# Editing a minibinder against cyclic pyranopterin monophosphate synthase

Our target is cyclic pyranopterin monophosphate synthase from Staphylococcus aureus.

Target sequence: MTEFTHINQQGHAKMVDVSDKQITKRTAVAHSSITVNKTIFKQISNNTNTKGNVLNTAQIAGIMAAKNTSTIIPMCHPLPLTGIDVHFSWDETNAPLYTLNIQTTVSTTGKTGVEMEALTAASATALTIYDMTKAVDKGMIIGETYLESKSGGKSGDFQRQSNQ

Starting binder: SEVEEAVRRIEALLEEHGIRFYLPDGELREMIETAAVVFFFHRLSEEEAVELLRDVGQSTRREAEREARRR

Predicted complex (target, then binder):
Amino acid sequence: MTEFTHINQQGHAKMVDVSDKQITKRTAVAHSSITVNKTIFKQISNNTNTKGNVLNTAQIAGIMAAKNTSTIIPMCHPLPLTGIDVHFSWDETNAPLYTLNIQTTVSTTGKTGVEMEALTAASATALTIYDMTKAVDKGMIIGETYLESKSGGKSGDFQRQSNQ
Amino acid sequence: SEVEEAVRRIEALLEEHGIRFYLPDGELREMIETAAVVFFFHRLSEEEAVELLRDVGQSTRREAEREARRR
Repeated sequence: MTEFTHINQQGHAKMVDVSDKQITKRTAVAHSSITVNKTIFKQISNNTNTKGNVLNTAQIAGIMAAKNTSTIIPMCHPLPLTGIDVHFSWDETNAPLYTLNIQTTVSTTGKTGVEMEALTAASATALTIYDMTKAVDKGMIIGETYLESKSGGKSGDFQRQSNQ
Repeated sequence: SEVEEAVRRIEALLEEHGIRFYLPDGELREMIETAAVVFFFHRLSEEEAVELLRDVGQSTRREAEREARRR
């Protein structure tokens, strides 16, 4: 007779109680980037791209991607999101190459973290910038996409250290 | 044009639902035009469009608040 590990001492099946996950505010911050040449840098900065406003379109794309993460990532369930932010900043220190940093912040109230929503938003934002500017340079490189931080989960917070 | 019609529809939804984009005047118009083009291509329902517009508005508000604190 095979003995099950979830059987009490009287031989009855014991249901594992999963109800102890807490409903909390959960926040995740993700990063991505895209490195562009000077022509594209000026197009974005001066809003002269003929396909439209690059950063506005990419921001909307990031928000849409966060909301639709469950249709892209098969093991993610739909979540009600309470906040979605996309923030841009330029790194001009490596001219004639310019890196647009993308930081996404996603929040929810619930039992599940939003790391994948933040990561998916950052990725879609970068892809949208590539798509709108690729007529100038198909050789653009989207940088690393990674989780910067998360908070509000039972297992504690995560914060990326700059030297890792 | 179809884009101009979509812009008017976005403006109406913003007014009807009390949604504000926290952007300077020139940037406000550009964001509304961008939203109109994107939402038109995706054939969003009114309910879907309103929810997305609300998310965009909240994002612009938080960005404006960050910029105010840096001053």

Every verdict on binding here is computed from the interface of a predicted structure, and nothing is measured.

## Round 1: F to E at position 41, S to N at position 59

In the binder, F41 has no steady target contact, while S59 hydrogen-bonds to target Q59. The edits are predicted to be harmless but no real help, so the start remains our working design.

N59 keeps that bond, adds one to the backbone of target V86, and rests against I63 and D85. Binder R62 loses its salt bridge to target D85, which may offset the additions.

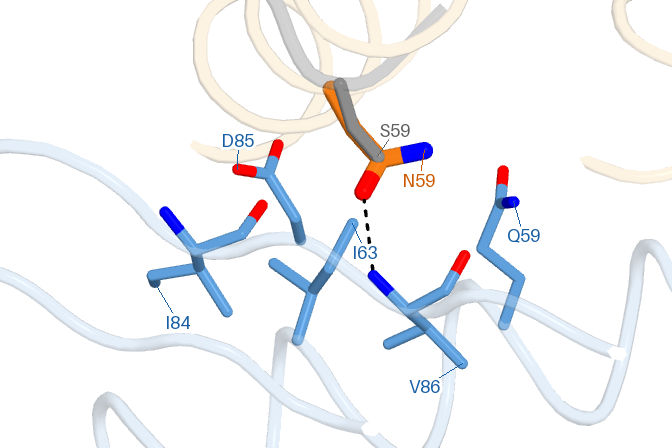
S to N at position 59, old side chain gray and new orange, with target Q59, I63, D85 and V86 in blue. Here and below, any dashes link polar atoms that lie close in one sampled model; a bond that most other predictions lack is treated as absent in the text.

## Round 2: M to N at position 31, V to Y at position 38

Binder M31 lies against target N56 and I60, and binder V38 also meets I60. The modelled interface deteriorates sharply, and we drop the pair.

N31 hydrogen-bonds to target N56 but leaves I60. Y38 spans target I60 and M64, while binder H42 loses M64. Lost nonpolar cover or crowding by the ring could be responsible.

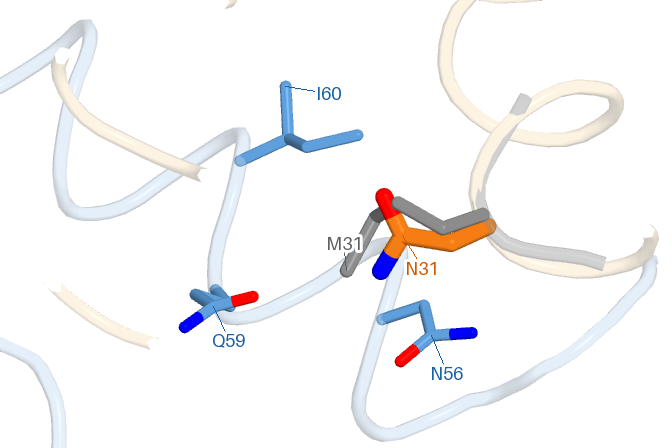
M to N at position 31, beside target N56, Q59 and I60.

## Round 3: H to V at position 42, S to R at position 59

Binder H42 touches target M64, and S59 has its hydrogen bond to target Q59. By the model, this variant is far less likely to bind, and it is discarded.

It cannot be placed reliably on the target, so we have no contacts to explain the loss.

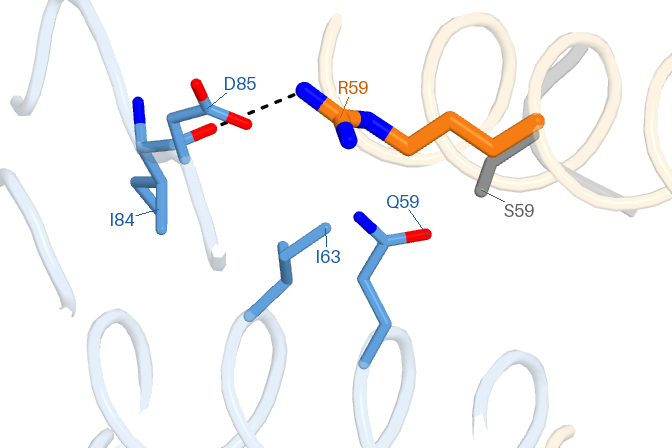
S to R at position 59 near target Q59, I63 and D85, with the old binder overlaid on the new pose.

## Round 4: L to W at position 52, R to N at position 62

Binder L52 nestles against target I63, M64 and K67, while R62 forms a salt bridge with target D85. We get a large predicted loss and keep neither edit.

The binding arrangement is uncertain. Tryptophan may be too bulky, and asparagine lacks the charge to pair with aspartate, but both explanations are conjecture.

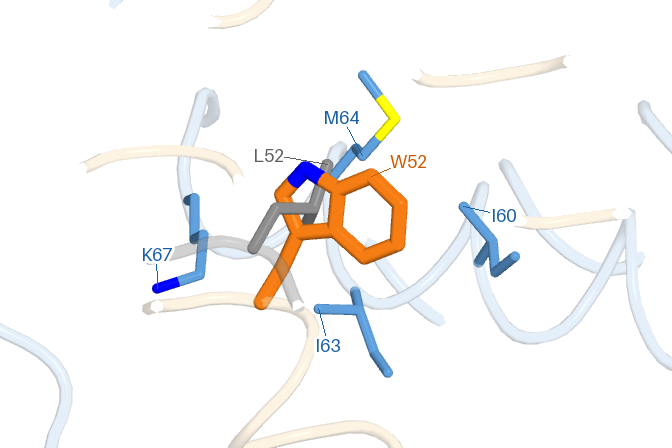
L to W at position 52, with target I60, I63, M64 and K67.

## Round 5: S to M at position 59, E to Q at position 63

Both old binder residues make hydrogen bonds, S59 to target Q59 and E63 to target H87. The modelled interface improves greatly, and this becomes the working design.

M59 lies across target Q59, I63 and D85, while binder Q63 only grazes target H87. A flexible, nonpolar side chain plausibly fills space that serine leaves open, although this round alone cannot separate the edits.

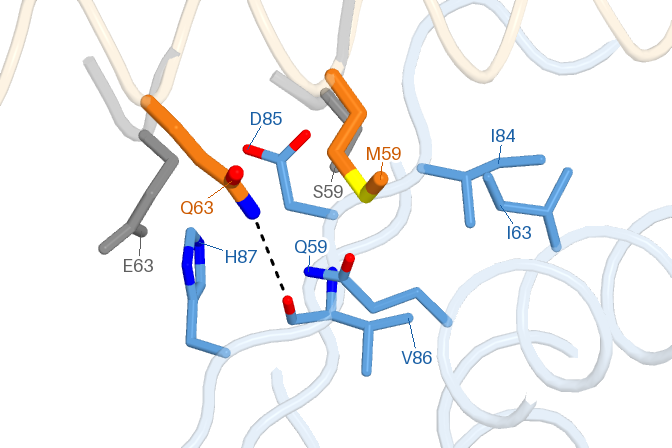
S to M at position 59 and E to Q at position 63, facing target Q59, I63, D85 and H87.

## Round 6: E to D at position 30, V to Q at position 37

Binder E30 hydrogen-bonds to the target's loop residues N47 and N53, and binder V37 has no lasting partner. Predicted binding hardly moves, so the working design stays.

The shorter D30 keeps only the bond to N47, and Q37 brushes target K51. The bond to N53 seems dispensable.

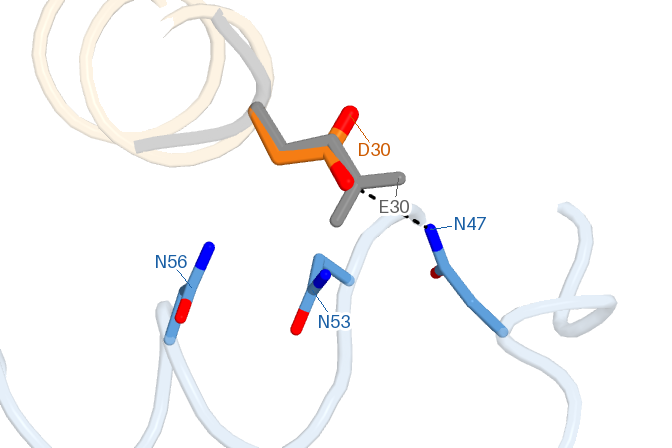
E to D at position 30, near target N47, N53 and N56.

## Round 7: A to L at position 35, Q to E at position 63

Binder A35 just reaches target I60, as binder Q63 does target H87. There is no clear predicted gain or loss, and neither edit is kept.

L35 settles against I60, the restored E63 regains its hydrogen bond, and binder E51 forms a salt bridge with target K67. Since glutamate returns without apparent cost, M59 probably accounts for round 5.

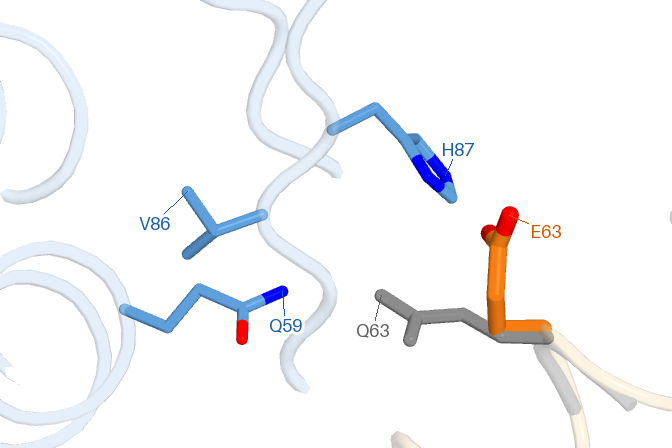
Q to E at position 63, with target Q59, V86 and H87.

## Round 8: Q to A at position 58, R to A at position 70

Binder Q58 skims target T82, and binder R70 makes no consistent contact. The result is a slight predicted gain, and both alanines join the working design.

Neither holds a target contact, so the interface offers no explanation. Alanine's preference for helices might steady the binder's third helix.

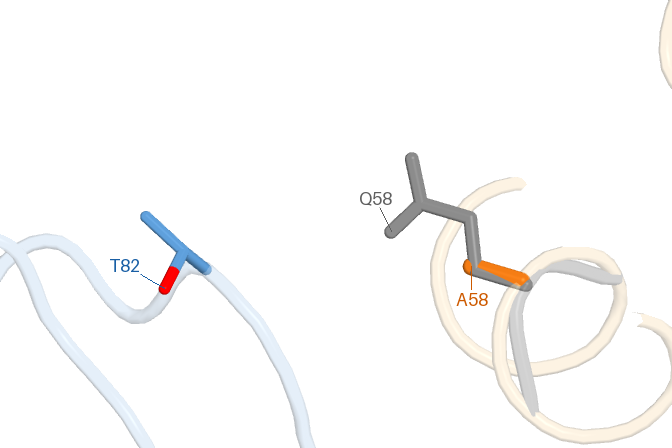
Q to A at position 58, beside target T82.

## Round 9: E to D at position 30, R to P at position 62

Binder E30 bonds to target N47 and N53. Binder R62 pairs with target D85 and hydrogen-bonds to the I84 backbone. These edits are predicted to diminish binding severely, and we leave them behind.

D30 keeps the N47 bond, as in round 6, while P62 has no stable target contact. Proline is the likelier cause, since it removes a salt bridge and tends to disrupt helices.

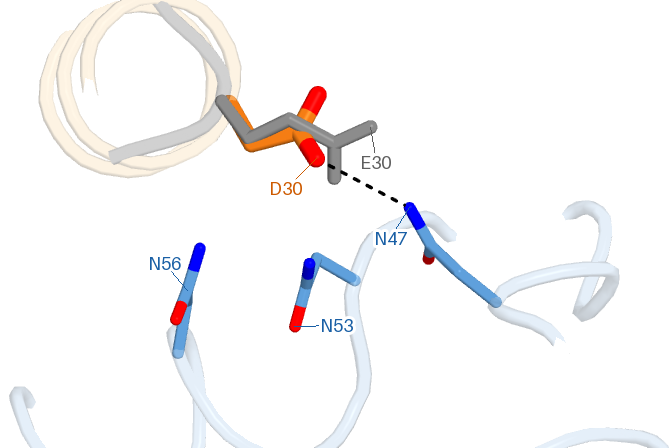
E to D at position 30, with target N47, N53 and N56.

## Round 10: A to L at position 35, L to I at position 53

Binder A35 has only a glancing contact with target I60, and binder L53 has no steady one with the target. The variant is about as likely to bind, by the model, and the working design stands.

L35 again meets I60, but binder L52 loses target K67 and binder D55 loses target I63. Those shifts may cancel out.

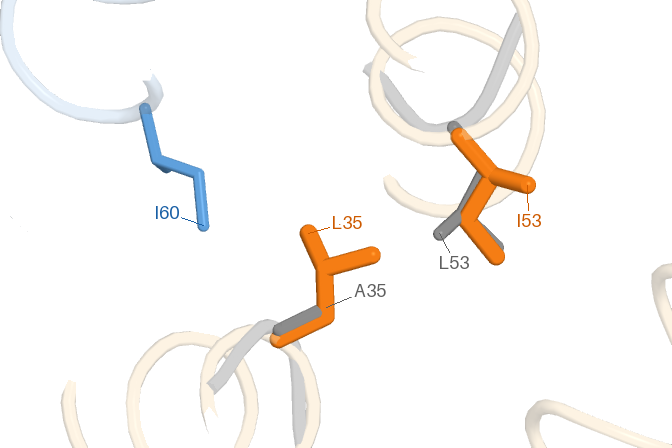
A to L at position 35 and L to I at position 53, with target I60.

## Round 11: T to I at position 34, M to L at position 59

Binder T34 sits against target N56 and T57, and M59 against target Q59, I63 and D85. This pair is predicted to be harmful and is set aside.

I34 adds target I60, and L59 adds target V86. Yet binder L52 loses target M64 and K67, and binder R62 loses its backbone bond. Perhaps the new shapes shift the helices, buying local contact at their neighbors' expense.

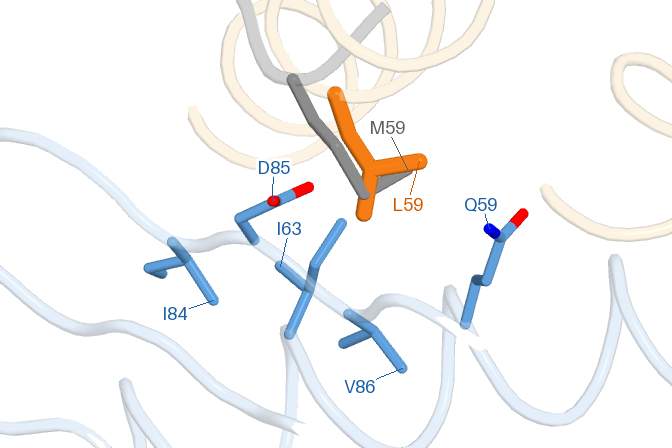
M to L at position 59, against target Q59, I63, D85 and V86.

## Round 12: E to D at position 30, H to K at position 42

Going in, binder E30 bonds to target N47 and N53, and H42 leans on target M64. The combination is predicted to boost binding, and we carry both edits forward.

D30 now only brushes target N47, N53 and N56. K42 still meets M64, presumably through its hydrocarbon stem, and binder L52 trades target M64 and K67 for I60. Aspartate brings no evident benefit in round 6, which points toward lysine without isolating it.

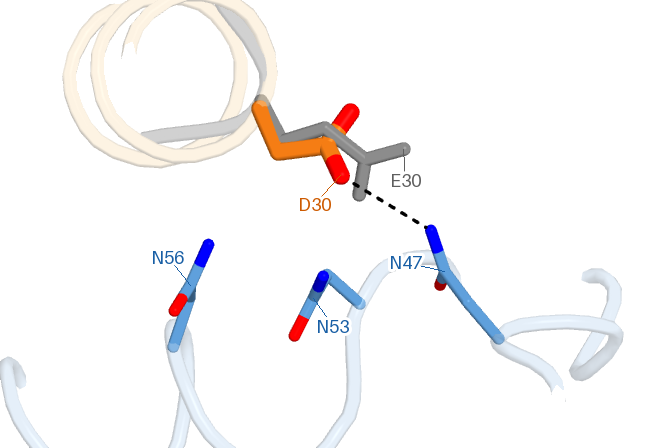
E to D at position 30, alongside target N47, N53 and N56.

## Round 13: L to F at position 52, M to Y at position 59

Binder L52 now covers target I60 and I63, while M59 covers target Q59, I63 and D85. A large predicted loss follows, leaving the working design unchanged.

F52 contacts target I63, M64 and K67, and Y59 hydrogen-bonds to target Q59 and the V86 backbone. However, binder V38 leaves target I60, and R62 loses its bond to target I84. The rings may wedge the surfaces apart.

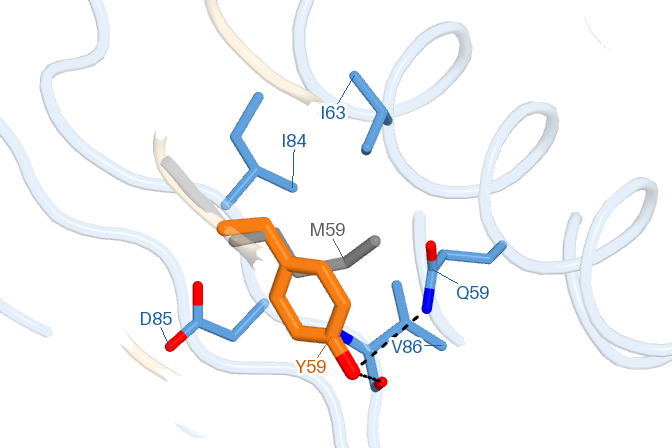
M to Y at position 59, with target Q59, I63, D85 and V86.

## Round 14: M to Q at position 31, T to H at position 34

Binder M31 and T34 share target N56 and I60, and T34 also touches target T57. The modelled interface deteriorates badly, so neither edit survives.

Q31 keeps its neighbors and hydrogen-bonds to N56. H34 bonds to T57 and reaches target G52 but leaves I60, as does binder L52. New polar bonds seem a poor exchange for covering that isoleucine.

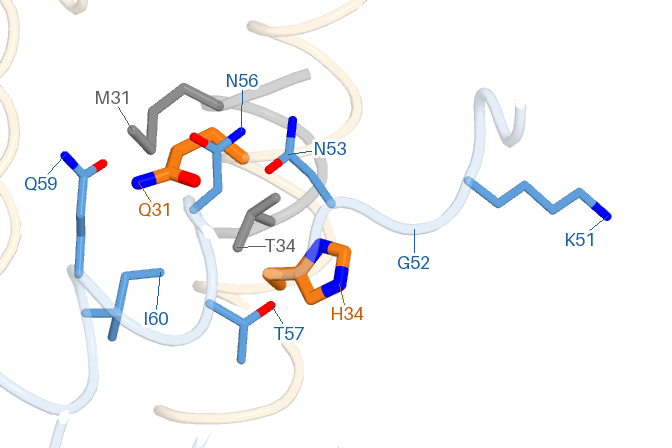
M to Q at position 31 and T to H at position 34, near target G52, N56, T57 and I60.

## Round 15: M to Y at position 59, R to K at position 66

Binder M59 rests on target Q59, I63 and D85, and binder R66 makes a salt bridge to that same D85. The edits are predicted to be very harmful, and we discard them.

Y59 bonds to the backbone of target V86 but loses I63, while K66 scarcely reaches D85. Binder R62 again loses its backbone bond. The echo of round 13 suggests tyrosine fits poorly, though the missing salt bridge may also matter.

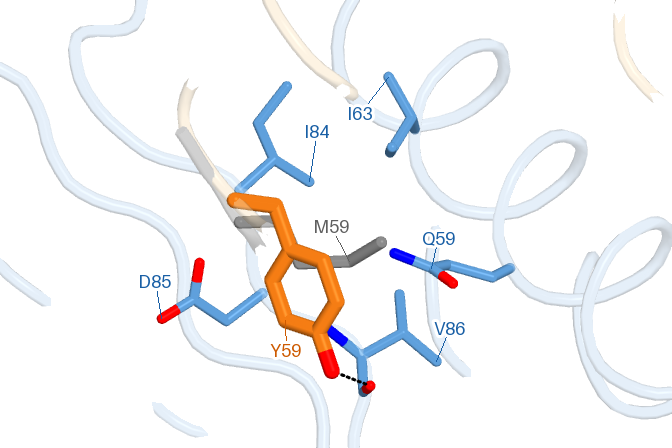
M to Y at position 59, beside target Q59, I63, D85 and V86.

## Round 16: D to A at position 30, D to W at position 55

Binder D30 lightly touches target N47, N53 and N56. Binder D55 lies against target I63 and K67, forming a salt bridge with the lysine. Predicted binding is essentially unchanged, and the working design stays.

A30 remains marginal. W55 gives up the salt bridge but spreads onto target L81 through I84. Meanwhile binder M31 and T34 lose target I60, and L52 loses target I63, possibly balancing the added surface.

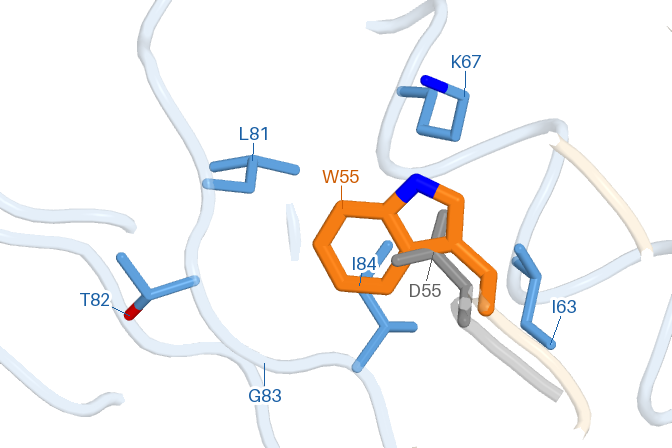
D to W at position 55, with target I63, K67 and L81 through I84.

## Round 17: T to H at position 34, L to Q at position 52

Binder T34 contacts target N56, T57 and I60, and L52 contacts target I60 and I63. The model makes this variant much less likely to bind, and it is dropped.

No trustworthy placement emerges, so contacts cannot tell us why. Both edits plausibly disturb the nonpolar fit around I60.

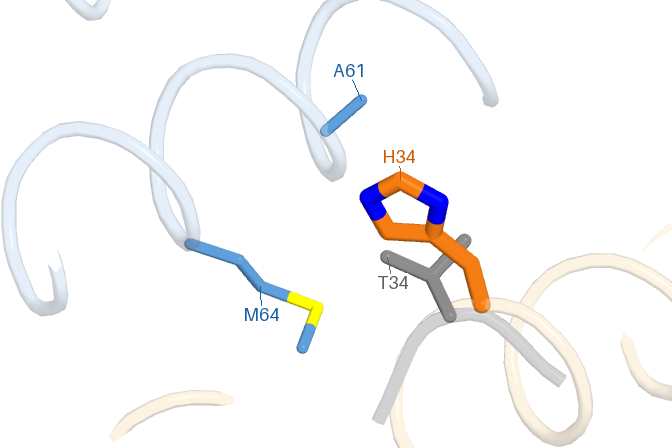
T to H at position 34, with target A61 and M64 and the old binder overlaid on the new pose.

## What this target wants from a binder

The best design overall comes from round 12, a large predicted gain over the start. It carries D30, K42, A58, M59, Q63 and A70, and its interface is modelled with confidence.

Final binder: SEVEEAVRRIEALLEEHGIRFYLPDGELRDMIETAAVVFFFKRLSEEEAVELLRDVGAMTRRQAEREARAR

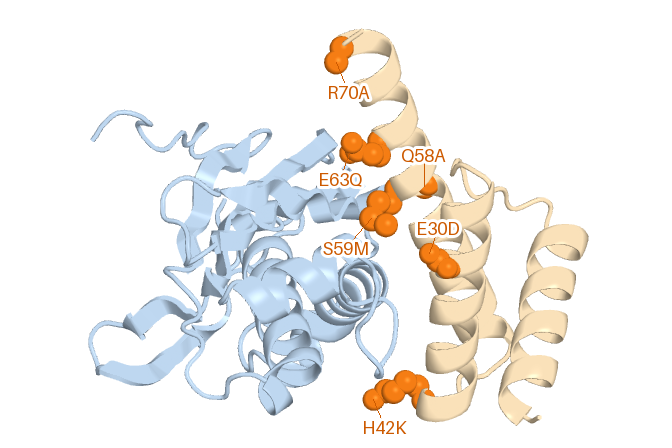
The final complex, target pale blue and binder pale orange, with side chains that differ from the start as orange spheres.

The predictions favor close, largely nonpolar cover of the target helix bearing I60, I63 and M64. Binder M31, T34, V38 and L52 gather around I60 with small or medium side chains, while the long binder K42 reaches M64. At binder position 59 they favor flexible methionine, bridging that helix and the strand carrying target D85.

They also favor keeping the binder's arginines, R62 and R66, paired with target D85. Binder D55 pairs with target K67, although tryptophan appears tolerated there, and binder positions 30, 35 and 63 seem permissive.

Since the edits come in pairs, the warnings are inferences. The predictions disfavor proline at binder position 62, tyrosine or arginine at 59, rings at 34, 38 or 52, and polar replacements for M31 or L52. Extra contacts bring no dependable predicted gain when the existing fit loosens around them.